# Designing a nanobody against an anti-sigma factor antagonist

The target is an anti-sigma factor antagonist from Pseudomonadota, possibly a single domain of the protein. Its binding site is mostly helical, with a few loop residues. The binder is a nanobody with three variable loops, CDR1 to CDR3, numbered sequentially rather than by an antibody scheme.

Target sequence: MAMQINTSTAGDKAIIRLAGRFDFNDHRTFKMNYEPLLLLATVKTLEIDMEGIEYLDSSALGMMMLLRERSQAVGKTVVLSKPSSTVAQVLDIANFSKLFTITK

Starting nanobody: QVQLVQSGGGLVQAGGSLRLSCAASVRLLDILVVGWYRQAPGKQRELVADIFNKGNTGYADSGKGRFTISRDNAKNTVYLQMNRLKPEDTAVYYCHALIVTGTFKGAWGQGTQVTVSS

Backbone model:
């Protein structure tokens, strides 16, 4: 199942909701959805809502790290939310808690 | 500027074995994860196996039980041992490295063809 992505804003937070498979093939779509959010002066936090994610590969890890780098360059932070137990294991192996705030 | 140089592909009969190599220009301990991907004609590129700098490994269902990922830190090389090869394993295989030190960097190997004949 291809990645599904939806964005919205609430106050100073932008939410990027992901569902399905987030893998190598989704890099352009992911970037096209987050880049406009980086331009919003009122947004201070980008939340990646992972509740719908069934699968991540190592390329997806890299795409999230690139988003973090670009967000920091414009003074914004990235939070990861609602990973499944399977996804949370991948994030733990990758030590993503050292890079991101991860919420349940 | 991490460079990944691949070797070990080729033509093999079904049931045979190949070992793919991916030599990195930096120490493997400085790479968070190395993954082997493959892309068959007309299909999307997919992860086959990966190995993290901590040593954790993962395998896609398509190669589980037949493929083994391993590494030699002294040679800065990651291997994919592929046994009991099937025609559906025919693809171009790519290694990918995700580096976390300093600025984010991802790198891809040049690709190697694996062809499994029946």
């Amino acid at each position: 199942m291809a990645m599904q992505i939806n964005t919205s804003t609430a106050g100073d937070k932008a939410i990027i909701r992901l569902a399905g498979r987030f893998d190598f093939n989704d890099h352009r779509t992911f970037k096209m959805n987050y880049e406009p959010l980086l331009l919003l002066a009122t947004v201070k936090t980008l939340e990646i809502d992972m509740e719908g994610i069934e699968y991540l590969d190592s390329s997806a890890l890299g795409m999230m790290m690139l988003l973090r780098e670009r967000s920091q360059a414009v003074g914004k932070t990235v939070v990861l939310s609602k990973p499944s137990s399977t996804v949370a294991q991948v994030l733990d192996i990758a030590n993503f808690s050292k890079l991101f705030t991860i919420t349940k | 500027q991490v460079q990944l140089v691949q070797s070990g592909g080729g033509l093999v009969q079904a049931g045979g074995s190949l070992r793919l190599s991916c030599a990195a220009s930096v120490r493997l301990l400085d790479i968070l994860v190395v993954g082997w991907y493959r892309q068959a004609p007309g299909k999307q590129r997919e992860l086959v196996a990966d190995i993290f700098n901590k040593g954790n490994t993962g395998y896609a269902d398509s190669g589980k039980g037949r493929f083994t990922i391993s590494r030699d830190n002294a040679k800065n090389t990651v291997y994919l041992q592929m046994n009991r090869l099937k025609p559906e394993d025919t693809a171009v295989y790519y290694c990918h490295a995700l580096i976390v030190t300093g600025t984010f960097k991802g790198a891809w190997g040049q690709g190697t063809q694996v062809t499994v004949s029946s």

Every structure here is predicted, and every binding outcome is computed from those models rather than measured.

At the start, the nanobody's framework meets target F24, N25 and D57 to S59. CDR1 touches target S58 and A94, CDR2 reaches L61 and I93 to N95, and CDR3 lies along the helix from L61 to E69. All swaps are in the nanobody, and each mutant is built from, and compared with, the best design so far.

## CDR3 and the CDR2 edge

What does T101A do in CDR3? It is predicted to destabilize the complex severely. T101 has no steady contact with the target, yet the mutant cannot be placed on it with confidence. Contacts do not explain this, though threonine may help shape the loop.

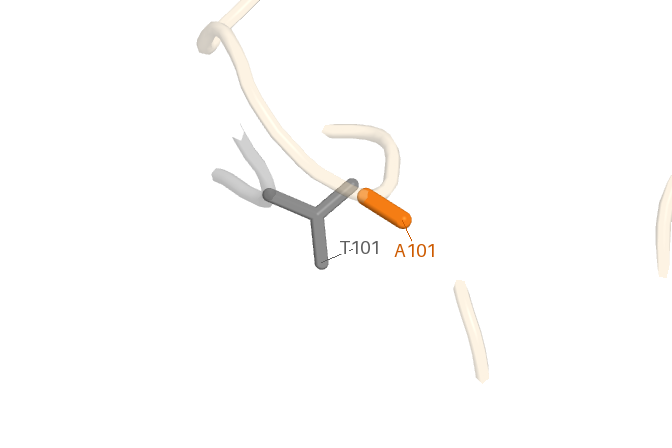
T101A has no target residue near enough to draw; close-ups show old side chains in gray, new ones in orange and target residues in blue. In every panel, a dashed line is a polar contact in that particular model; a bond that most other predictions lack is treated as absent in the text.

How does N56P+L98I fare? The pair is predicted to be highly damaging. Binder N56 in CDR2 rests on target I93, and L98 in CDR3 covers target L61, G62 and M65, but the mutant has no reliable binding mode. Proline restricts the backbone and isoleucine branches closer to it than leucine, so either could be responsible.

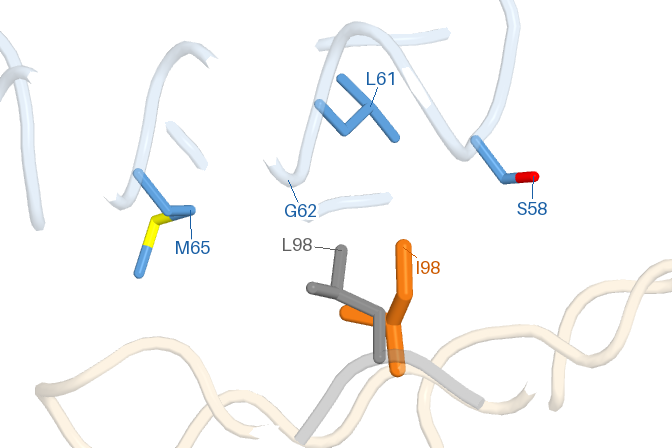
L98I is shown with target S58, L61, G62 and M65.

What happens with K54R+K105D? This mutant is predicted to stabilize the complex and becomes the best design so far. In CDR2, K54 hydrogen-bonds to target N95, whereas R54 bonds to the backbone of target D92, a plausible partner for arginine's several donor groups. CDR3 position 105 has no steady contact before or after, but the two swaps are not separated, so neither can take the credit.

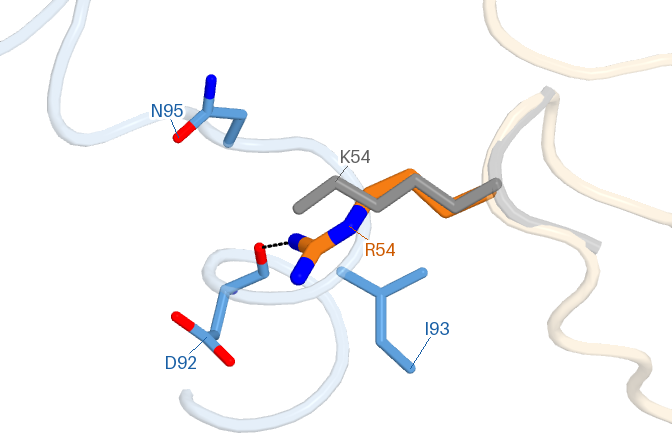
K54R is shown with target D92, I93 and N95.

What is the effect of N56L? It is predicted to be very damaging. Asparagine lies against target I93, and leucine might seem a natural partner for that hydrophobic residue, yet the model no longer settles on a pose. The position may need a small polar side chain, perhaps to support the CDR2 turn.

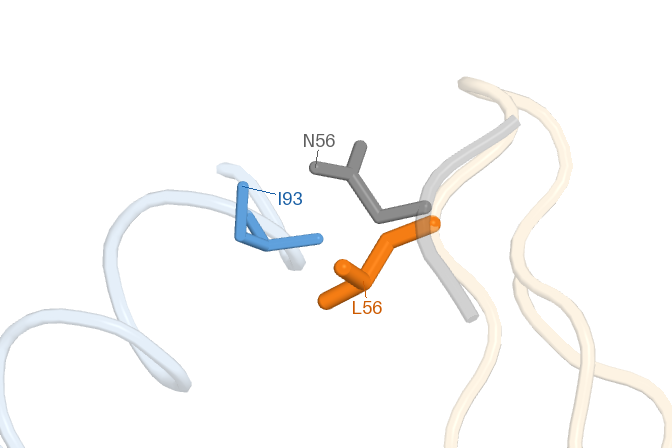
N56L is shown with target I93.

## Around target S58, V90 and I93

What about V33I in CDR1? A large destabilization of the complex is predicted. Valine sits against target S58, and with isoleucine the nanobody's placement becomes uncertain. One extra carbon may be awkward in a closely fitted spot.

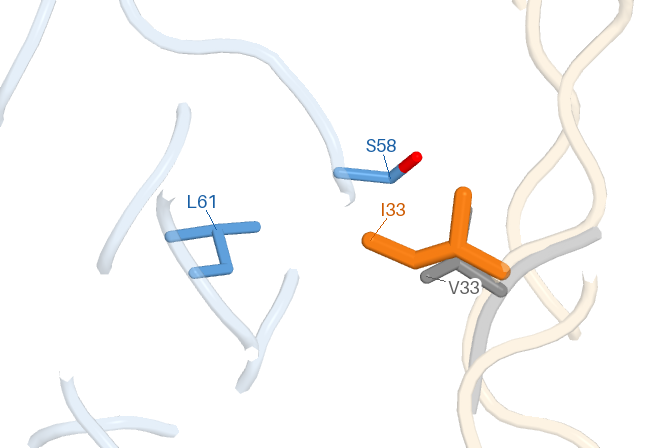
V33I is shown with target S58 and L61.

How does the complex respond to N56D? The swap is predicted to be tolerated, with essentially no change, and N56 stays. Aspartate leans on target I93 just as asparagine does. Set beside the leucine result, this suggests that shape and polarity matter more here than charge.

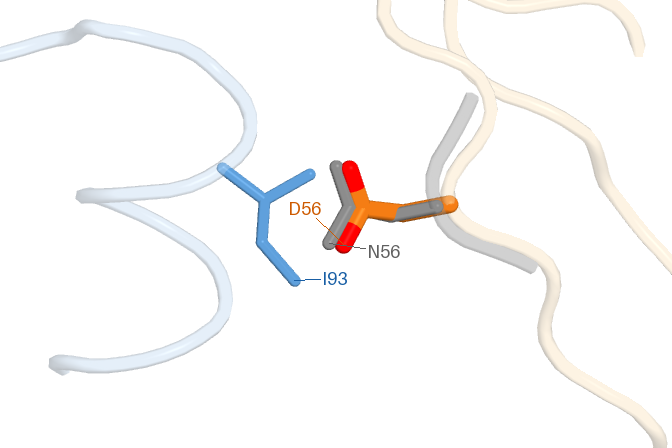
N56D is shown with target I93.

What does G58I do in CDR2? It is predicted to be advantageous and is carried forward. The binder's glycine has no steady contact, while isoleucine reaches target V90, pairing two hydrophobic side chains. Binder D50 also gains a hydrogen bond to target S58, so the benefit may be partly indirect.

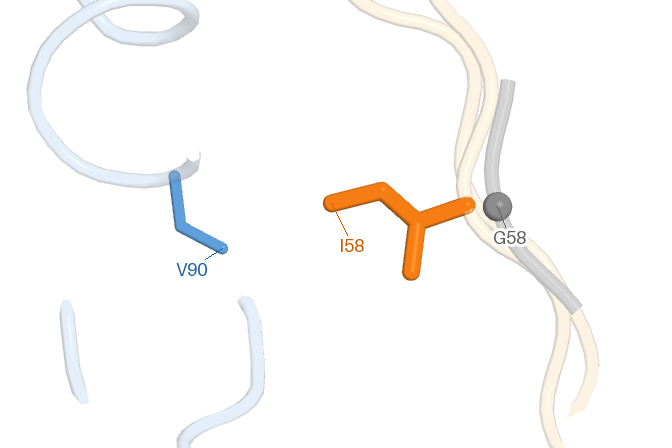
G58I is shown with target V90.

Does I99V matter in CDR3? It is predicted to leave stability about the same and is not adopted. Both isoleucine and valine only graze target M65, so the removed carbon probably contributes little.

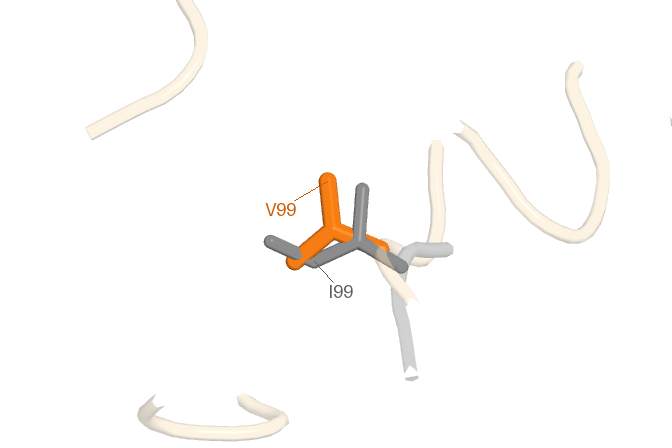
I99V is shown, with no target residue near enough to draw.

What comes of V33I+R54P? Together they are predicted to destabilize the complex greatly. Binder I33 does contact target S58 in this model, as valine did. P54, however, only brushes target I93, and arginine's hydrogen bond to the target D92 backbone is gone, since proline has no donor. V33I was already damaging alone in an earlier design, so proline's share of the loss is unclear.

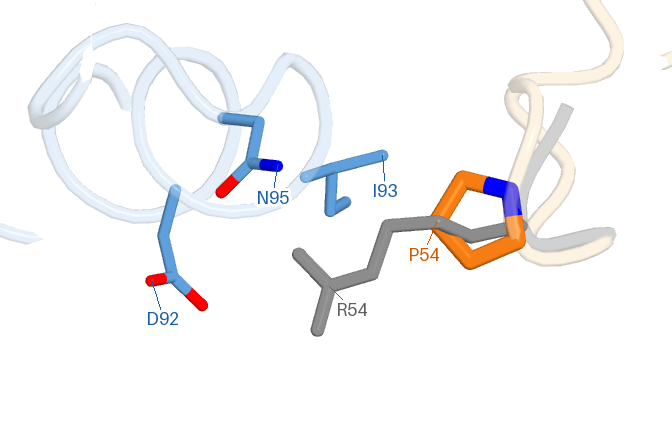
R54P is shown with target D92, I93 and N95.

## The helical face at target L61 and G62

How does L98P+I99V fare? It is predicted to be damaging. Binder L98 spans target L61, G62 and M65, while proline keeps only G62. V99 loses the faint touch on M65, and binder H96 gains contact with target S59. Because I99V alone made little difference, the likely cause is proline's shorter reach or its constraint on the backbone.

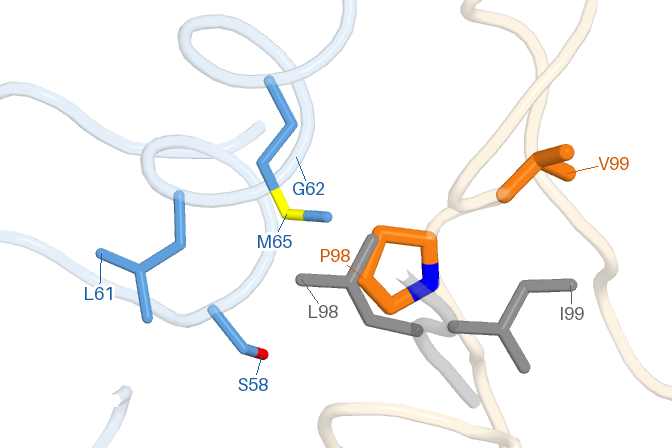
L98P+I99V is shown with target S58, L61, G62 and M65.

What follows from D50F+F52M in CDR2? The prediction is severe damage, with no dependable pose. Binder D50 hydrogen-bonds to target S58, which phenylalanine cannot do. F52 lays a rigid ring against target L61, I93 and A94, which flexible methionine may cover less well. Either swap could account for the result.

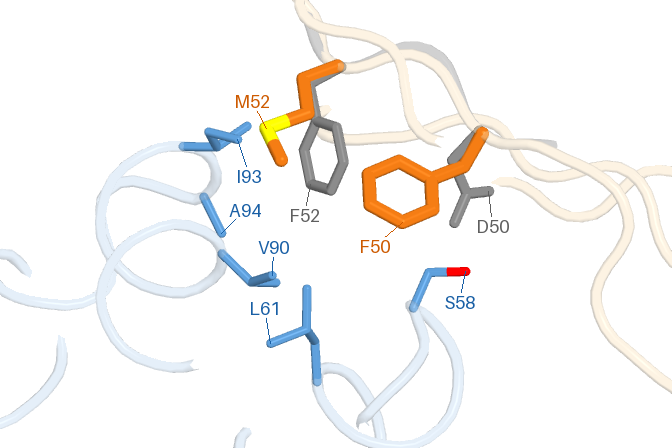
D50F+F52M is laid onto the earlier design's pose, with target S58, L61, V90, I93 and A94.

And F52Y+I99V? This pair is predicted to stabilize the complex, and both swaps join the best design so far. Tyrosine keeps the ring contacts with target L61, I93 and A94, and V99 still just grazes M65. Elsewhere, binder Q44 gains a hydrogen bond to target N25, while binder I58 loses contact with target V90. I99V was neutral alone, which points to tyrosine, although no hydrogen bond from its hydroxyl to the target appears to explain the gain.

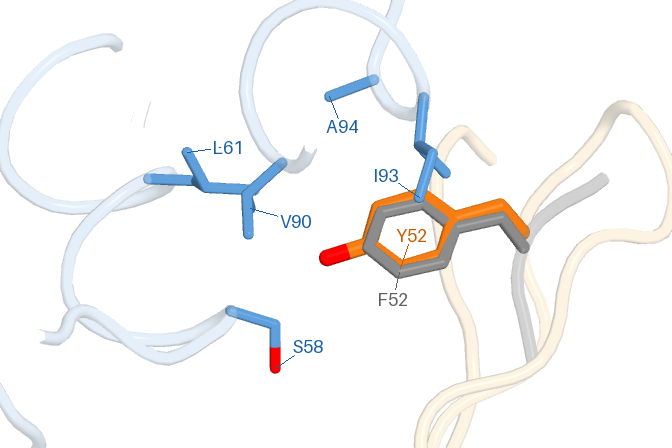
F52Y is shown with target S58, L61, V90, I93 and A94.

## CDR1 and the helix around target M65

What does L32A do in CDR1? It is predicted to destabilize the complex and is dropped. In the best design so far, leucine touches both target M65 and A94, whereas alanine makes no steady contact. The longer side chain seems necessary to bridge these two hydrophobic residues.

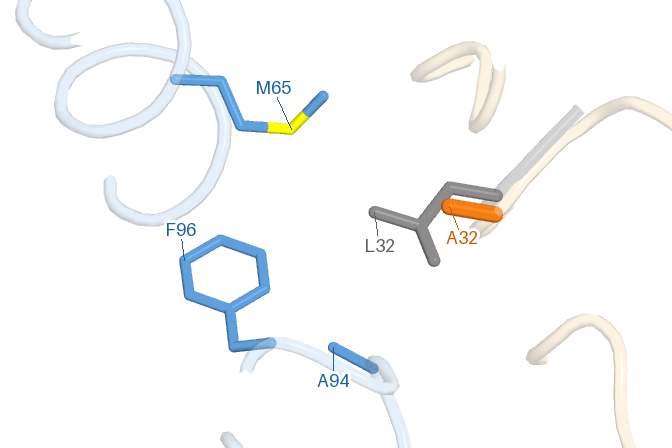
L32A is shown with target M65, A94 and F96.

How does Y52V+F104Y turn out? Heavy damage is predicted, and the binding mode becomes uncertain. Valine removes the ring that covers target L61, I93 and A94. In CDR3, tyrosine adds a hydroxyl where F104 nestles against target G62, M65 and L66. Lost packing and a poorly accommodated polar group are both plausible causes, and this mutant cannot distinguish them.

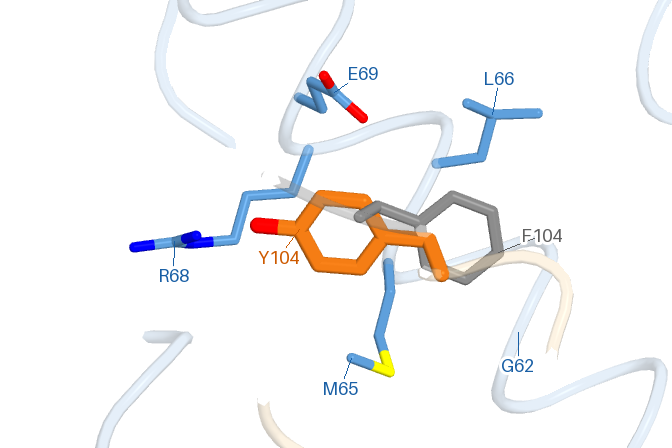
F104Y is shown with target G62, M65, L66, R68 and E69.

What happens with L98D? It is predicted to destabilize the complex sharply. Leucine at this point rests on target L61 and G62, and aspartate yields no credible pose. A carboxylate on this nonpolar surface would probably give up water without finding a compensating partner.

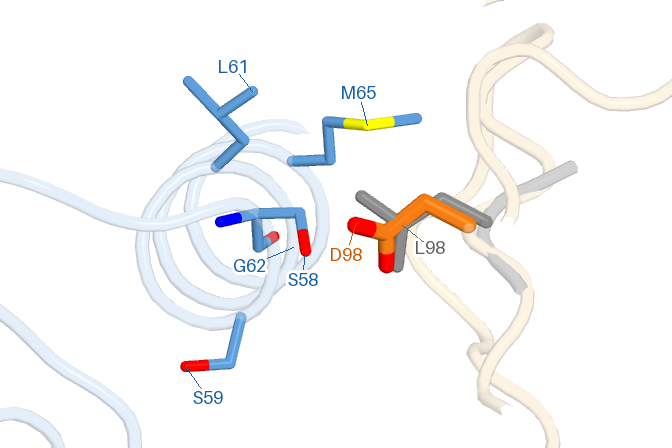
L98D is laid onto the earlier design's pose, with target S58, S59, L61, G62 and M65.

What is the effect of V33Q? It is predicted to be highly damaging. Valine fits against target S58, and although glutamine could in principle hydrogen-bond to serine, no convincing complex emerges. Both the larger hydrophobic and the larger polar replacement fare badly here, which suggests that space is limited.

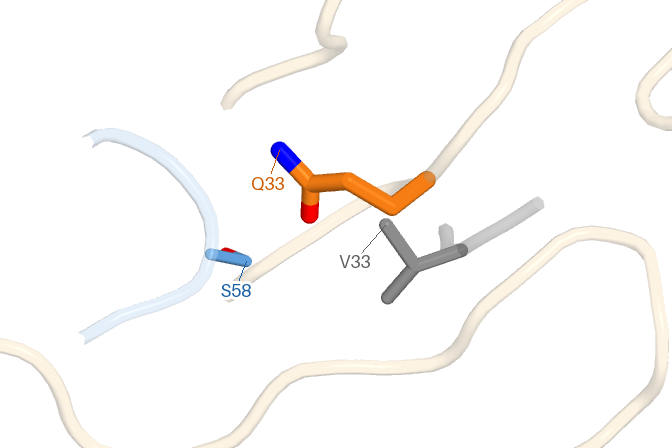
V33Q is shown with target S58.

## What the target wants

The best design overall carries F52Y+K54R+G58I+I99V+K105D. Its interface is modelled with confidence, and its complex is predicted to be far more stable than the starting one.

Final nanobody: QVQLVQSGGGLVQAGGSLRLSCAASVRLLDILVVGWYRQAPGKQRELVADIYNRGNTIYADSGKGRFTISRDNAKNTVYLQMNRLKPEDTAVYYCHALVVTGTFDGAWGQGTQVTVSS

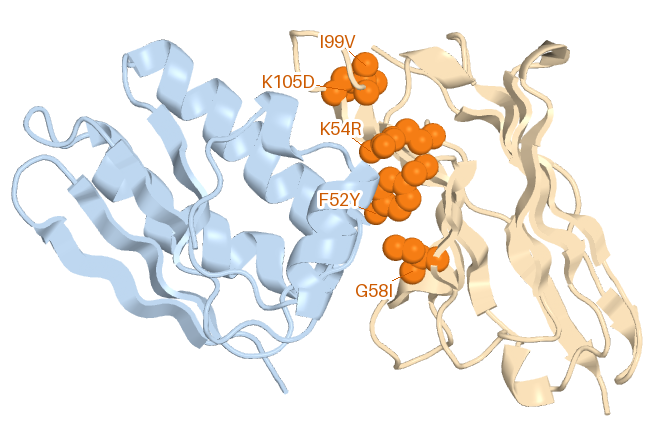
The whole final complex shows the target in pale blue, the nanobody in pale orange and the side chains that differ from the start as orange spheres.

The predictions favor hydrophobic cover for the target's helical face. That means leucine at binder 98 over target L61 and G62, leucine at binder 32 between target M65 and A94, and an aromatic ring, preferably tyrosine, at binder 52 against target L61, I93 and A94. Binder F104 covers target G62, M65 and L66, though it was never changed alone. Isoleucine is favored over glycine at binder 58, even though its contact with target V90 does not persist.

Around this patch, the favored design keeps compact V33 and hydrogen-bonding D50 at target S58, R54 reaching the target D92 backbone, and N56 beside target I93, where aspartate also serves. The framework, untested by swaps, adds Y37 bonding to target D57, S58 and S59, Q44 and the R45 backbone bonding to target N25, and W108 on target F24.

The predictions argue against enlarging binder 33, shrinking 32, and placing leucine at 56 or aspartate at 98. Every mutant that introduced a proline also fared worse, though each carried a second swap. Binder 99 accepts isoleucine or valine, but T101 is best kept, since even a residue without steady target contact can matter to the modelled complex.